User: The target is the RNA polymerase subunit sigma-24 from Actinomycetes, or possibly one domain of it, and the starting design is a 63-residue minibinder.

Target: MAREDFAEVLARAQAGDEAAFSRLWIDLNPRLVRYLRMEPGRQAEDLAAETWVSVVKGLKRFRGDETAWHAWVFTTARRRALDDARRRARRPQTSGPDALDHLAARPDPRPSDGTDGAAEALRLLSTLPPLQAEVLALRVLAELPVDTVAAMLGRSPGAVRVAAHRGLRTLAARLSREGVTH

Starting design: MERKITSKELRFVLLLVRNNPFLFKDFKEGIYENPEKFKKMFGLTEEQVKEVLEFIEEVEKEQ

Computed backbone of the complex, before any changes:
């Protein structure tokens, strides 16, 4: 979306134009859902819907360019994902048997063109150390600039680059051991 | 300093970077801005640094 288009679309959405809001939604929702699939225990579409409800409530007060708009949506989503994780951590229970999750979460065995490595990489993101996983999710899945991710996480841009590069290297090492791309 | 990257690991890094424009931009900017820090971060040999630079040039030609 061009910058001039964004400012006009945003202003119309803020004024209550539903078609303008739909354009903003169409631009981000696929990335938002993809990002939220890393959240265990919740359907990504449900978290995305909750995020959009929060965003709509604050839309009239939002100010900024398209980069700030993306950052705000993903900050809202991250907060909801963290709140959900905190609620799960307070509960003194183990998850249901991994067998059910294993059946539902087993990698798709169907061959696909050059996307098998990318799909497996996404699954493996959840296995990385938390900072590395979060940085790669925001950089790769949410497609946010380094400075934006740094601000969101309260880190320097250098620390974000280091975490991204370390995460990328760890992910590549795991993919090479699993033989995903022969 | 990180351990030395294997050739197989580097190949997977380049595959992931090729398929994501935001990773590619970050990767390119990283090596151009501070090649010695980049080399140490990934554990690259001098030969592998040349391989990365050739990769970047190749990807940019495709665009």

How does the binder sit?

Expert: Its three helices and N-terminal loop meet a mostly helical site. The binder's first helix lies along the target's Leu168 to Ser176, its second reaches Arg139, Val140 and Arg161, and its third covers Val162 and His165. All structures here, and the effects of every edit, are computed predictions rather than measurements.

User: What does the binder's Asp26 to Gln do, in the second helix?

Expert: Predicted binding is sharply reduced. Asp26 forms salt bridges with the target's Arg139 and Arg161 and a hydrogen bond with His165. The variant cannot be placed reliably, probably because neutral glutamine cannot balance those arginines.

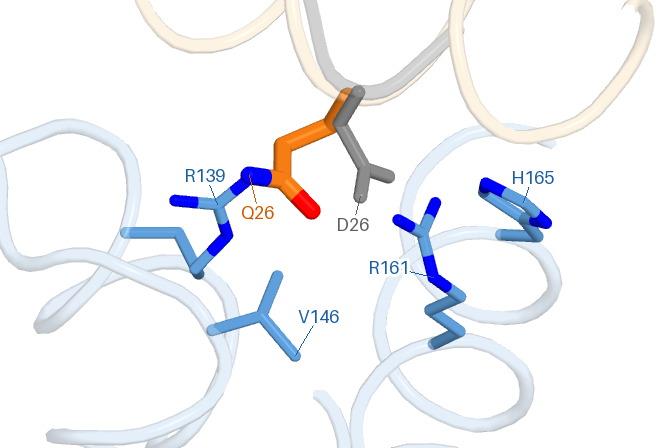
Asp26 to Gln, overlaid on the earlier pose near Arg139, Arg161 and His165, with the old side chain gray, the new orange and target residues blue. In every panel, a dashed line is a polar contact in that particular model; the text follows the consensus of the predictions, so the two can differ.

User: And Phe12 to Ile, in the first helix?

Expert: The modelled interaction gets stronger, and this variant becomes the template for further edits. Isoleucine keeps the ring's contacts with the target's Ala172, Leu175 and Ser176 but drops Thr181. A compact hydrophobic group may fit this surface more comfortably.

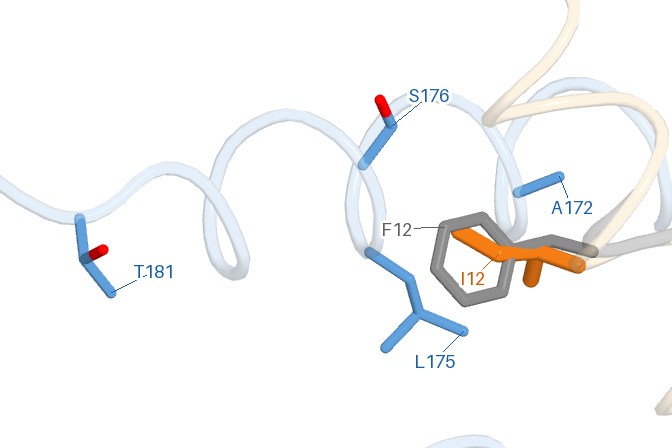
Phe12 to Ile beside Ala172, Leu175, Ser176 and Thr181.

User: What about Glu9 to Leu with Leu16 to Arg, in the same helix?

Expert: The pair scores far below the template, with no dependable pose. Glu9 originally rests on the target's Ala172 and Ala173, and Leu16 on Leu168 and Leu171. Pushing a charge against those leucines is plausibly costly, but neither edit is tested alone.

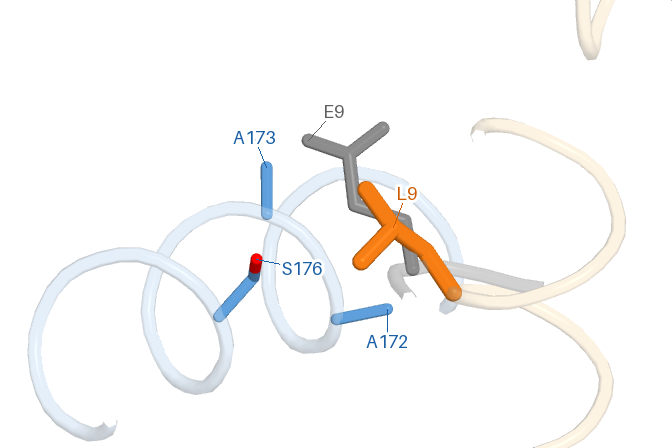
Glu9 to Leu, overlaid on the earlier pose by Ala172, Ala173 and Ser176.

User: Glu2 to Gln in the opening loop, with Leu23 to Met in the second helix?

Expert: Predicted binding is reduced. Position 2 grazes the target's Arg166 and Arg169 either way, and Met23 lies against Val140 and Leu168 as leucine does. These matching contacts leave the drop unexplained.

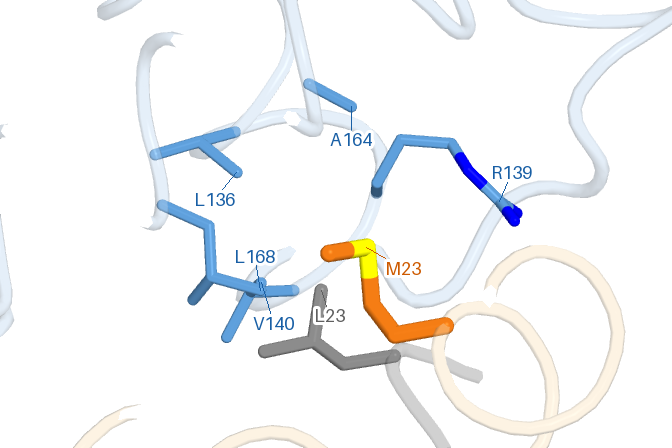
Leu23 to Met among Leu136, Val140 and Leu168.

User: How do Glu9 to Asp and Val17 to Ile fare, in the first helix?

Expert: Together they are predicted to diminish binding. Asp9 retains the target's Ala172 and Ala173, and position 17 still only brushes Leu168. Elsewhere, the binder's Ile5 gains contact with Arg169, while Lys8 loses its hydrogen bond to the target's Ser176 backbone. That loss may matter, though neither edit can be singled out.

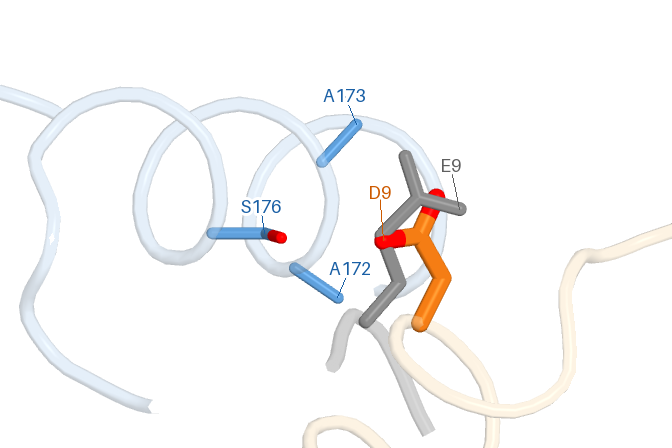
Glu9 to Asp next to Ala172, Ala173 and Ser176.

User: Met41 to Ile, in the third helix?

Expert: Predicted binding is improved, so Ile41 joins the template. It keeps methionine's contacts with the target's Val162 and His165, adding Arg166 and a backbone hydrogen bond to Arg169. The binder's Phe22 also gains packing against Arg139 and Leu144. The stiffer, branched side chain may seat the helix more snugly.

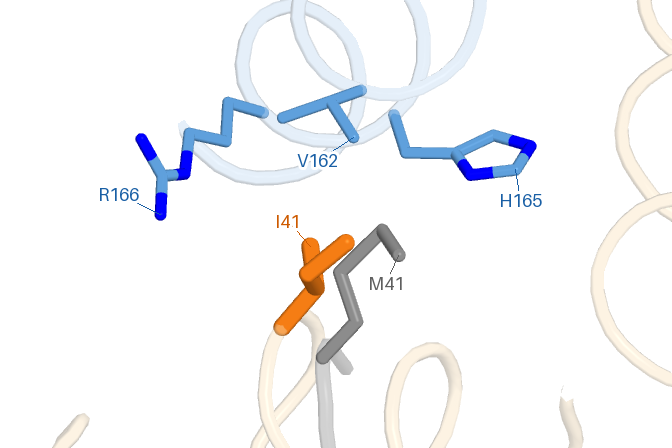
Met41 to Ile against Val162, His165 and Arg166.

User: Glu29 to Asp, in the second helix?

Expert: Predicted binding is essentially unchanged, and the template keeps Glu29. The shorter acid loses the salt bridge to the target's Arg161, as does the binder's Asp26. Pairing with that arginine therefore seems dispensable.

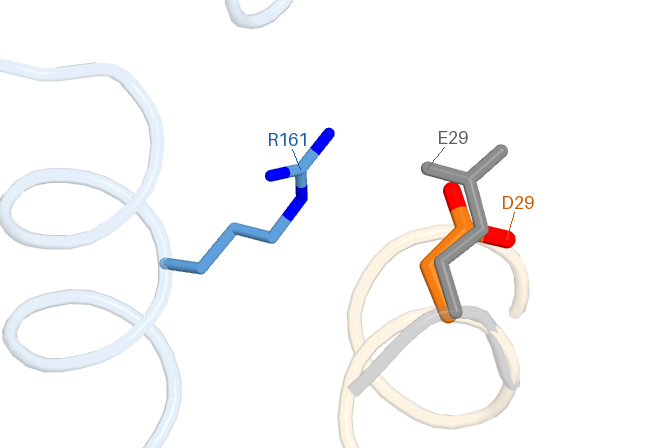
Glu29 to Asp near Arg161.

User: Ile5 to Asp, in the opening loop?

Expert: The modelled interaction gets much weaker. Ile5 skims the target's Arg169, whereas Asp5 skims Ser176, and the binder's Arg3 loses its backbone hydrogen bond to Arg169. Such light contacts hardly explain the drop, but isoleucine may help hold the loop in place.

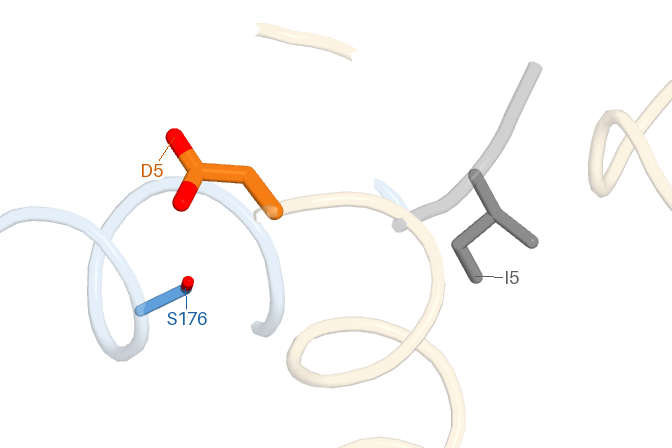
Ile5 to Asp near Ser176, with the earlier binder overlaid on the new pose.

User: And Lys4 to Pro, next door?

Expert: It scores about level with the template and is not kept. Lys4 has only fleeting contact with the target's Arg169, while Pro4 hydrogen-bonds to it through the backbone. Small packing losses elsewhere may offset that bond.

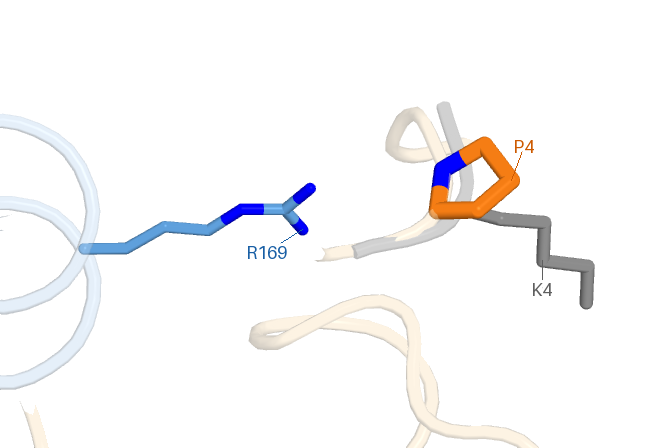
Lys4 to Pro beside Arg169.

User: Phe38 to Arg, in the third helix?

Expert: This edit is predicted to diminish binding greatly. Phe38 rests against the target's His165. Arginine keeps that contact and adds a hydrogen bond, but brings positive charge close to the target's Arg161. Repulsion is a likely cause, and the binder's Asp26 also loses its backbone bond to His165.

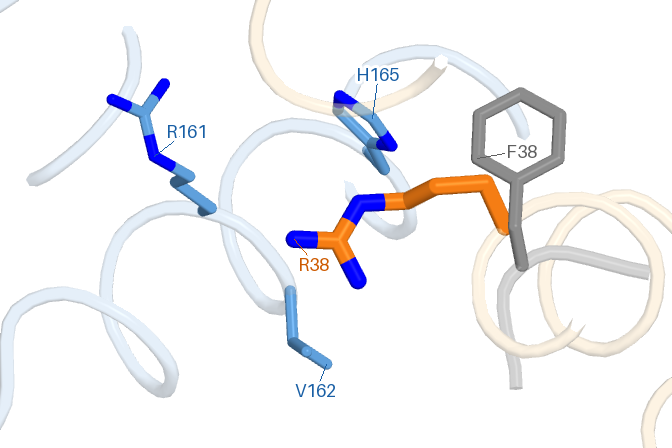
Phe38 to Arg facing Arg161, Val162 and His165.

User: Asp26 to Lys in the second helix, with Phe42 to Tyr in the third?

Expert: The variant falls far below the template in predicted binding and has no trustworthy pose. Lysine replaces the acid between the target's Arg139 and Arg161 with a like charge, which fits the earlier glutamine result. Phe42 normally covers His165 and Arg169, and the effect of tyrosine's added hydroxyl cannot be separated out.

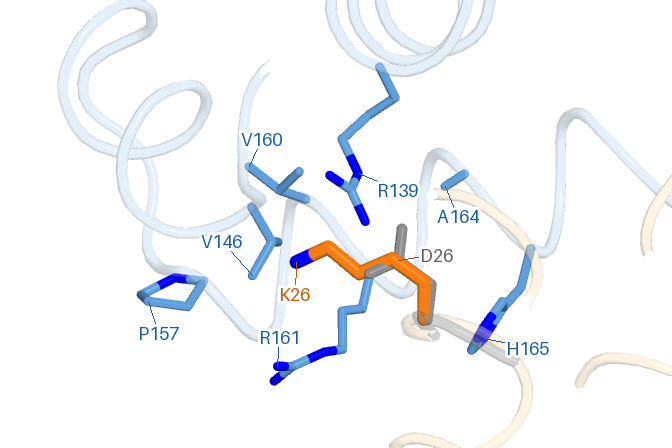
Asp26 to Lys, overlaid on the earlier pose near Arg139, Arg161 and His165.

User: Leu16 to Tyr with Val17 to Met, in the first helix?

Expert: Predicted binding is greatly reduced. Tyr16 keeps the target's Leu168 but trades Leu171 for Leu175, and Met17 settles against Leu168. Meanwhile the binder's Phe22 loses packing on Arg139 and Leu144, and Asp26 its bond to His165. The combined bulk may lever the second helix out of position.

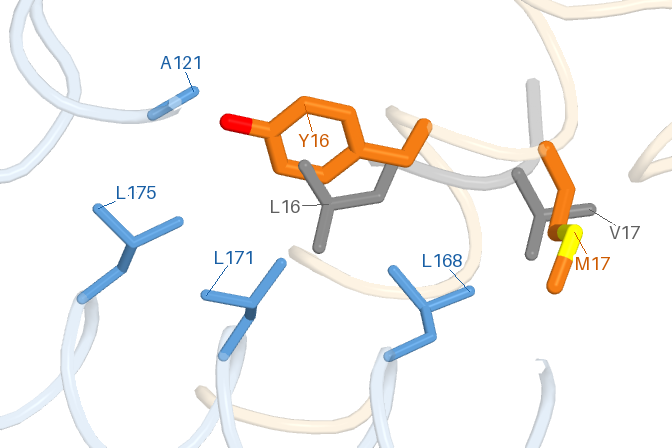
Leu16 to Tyr and Val17 to Met around Leu168, Leu171 and Leu175.

User: Asn20 to Phe in a loop, with Phe22 to Leu in the second helix?

Expert: The pair is predicted to boost binding, and both enter the template. Phe20 packs against the target's Val140, which asparagine scarcely reaches. Leu22 gives up Leu144 but retains Glu143 and Arg139, including a backbone hydrogen bond to the latter. Covering the hydrophobic valine may help, although the credit belongs to the pair.

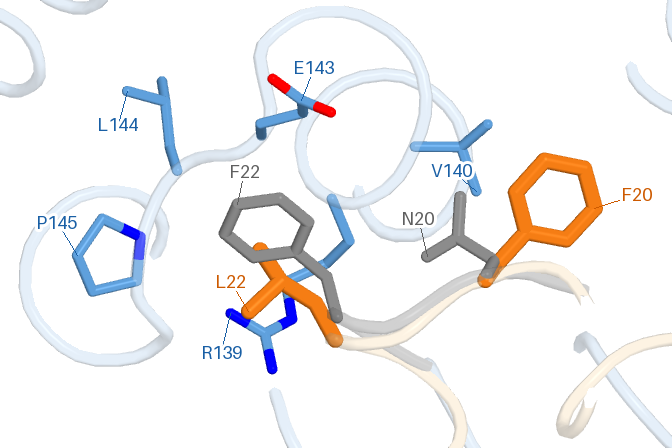
Asn20 to Phe and Phe22 to Leu by Arg139, Val140, Glu143 and Leu144.

User: Lys8 to Glu, in the first helix?

Expert: The modelled interaction holds steady, so Lys8 stays. Glutamate still touches the target's Ser176 but lacks lysine's hydrogen bond to its backbone. That bond appears unnecessary here, making it a doubtful explanation for the earlier drop with Asp9 and Ile17.

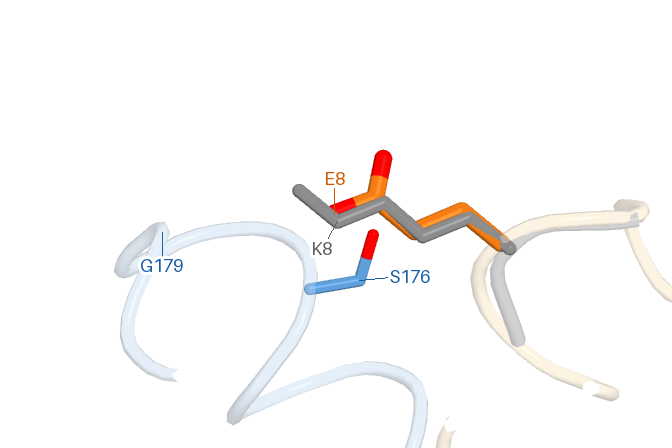
Lys8 to Glu near Ser176 and Gly179.

User: Glu2 to Thr, in the opening loop?

Expert: Predicted binding is about the same, and the edit is left out. Neither residue makes lasting contact with the target. This tolerance hints that Met23 drives the earlier drop with Gln2, without proving it.

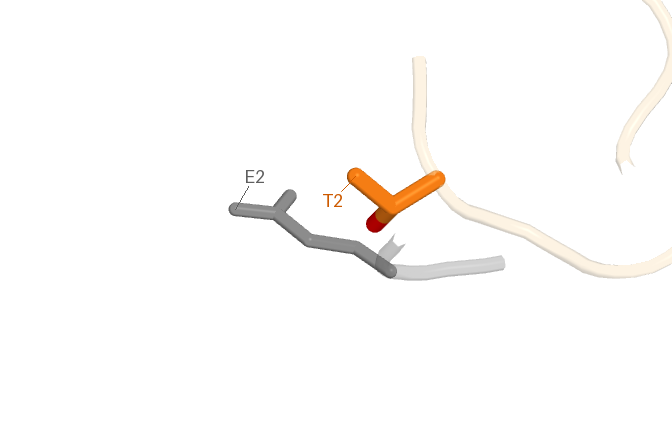
Glu2 to Thr, with no target residue close enough to draw.

User: Lys37 to Gln, in the third helix?

Expert: It scores much like the template, which keeps lysine. Both side chains just brush the target's Val162, so the charge probably matters little.

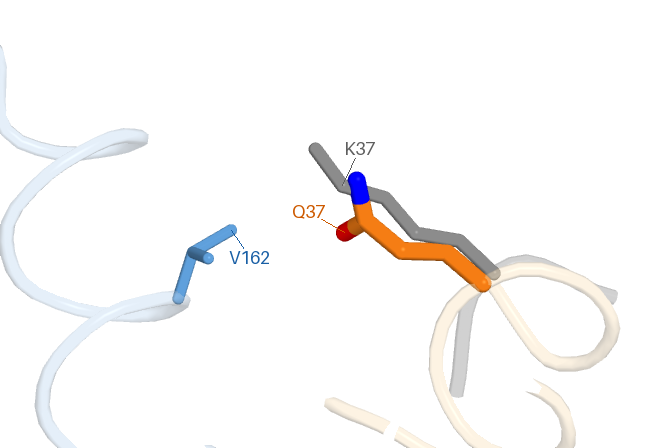
Lys37 to Gln near Val162.

User: Which design comes out best, and what does this target want?

Expert: The best carries Phe12 to Ile, Asn20 to Phe, Phe22 to Leu and Met41 to Ile. It scores far above the start, with a confidently predicted interface.

Final design: MERKITSKELRIVLLLVRNFPLLFKDFKEGIYENPEKFKKIFGLTEEQVKEVLEFIEEVEKEQ

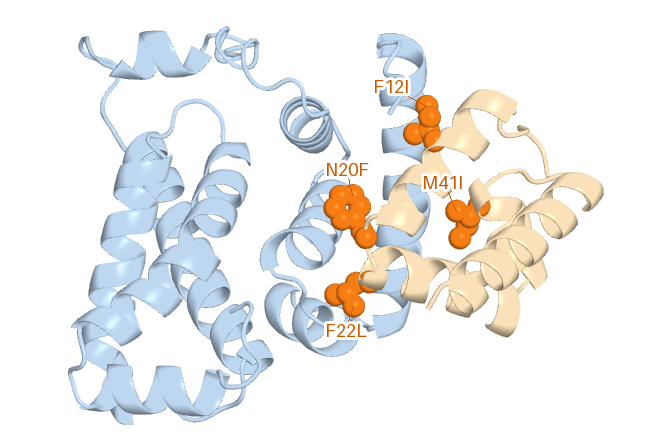
The final complex, with the target pale blue, the binder pale orange and the changed side chains as orange spheres.

The predictions favor well-fitted hydrophobic side chains around one acid, the binder's Asp26, paired with the target's Arg139. They favor branched aliphatic residues at binder positions 12, 16 and 41, facing the target's Leu175, Leu168 and Val162 respectively. Phe20 with Leu22, alongside Leu23, suits the patch around the target's Val140, while Phe42 covers His165 and Arg169. Binder positions 2, 4, 8, 29 and 37 tolerate the single edits tried.

The predictions argue against removing the binder's negative charge at 26 or replacing Ile5 with aspartate or Phe38 with arginine. On the evidence of paired edits only, they also discourage bulky or charged residues at 16.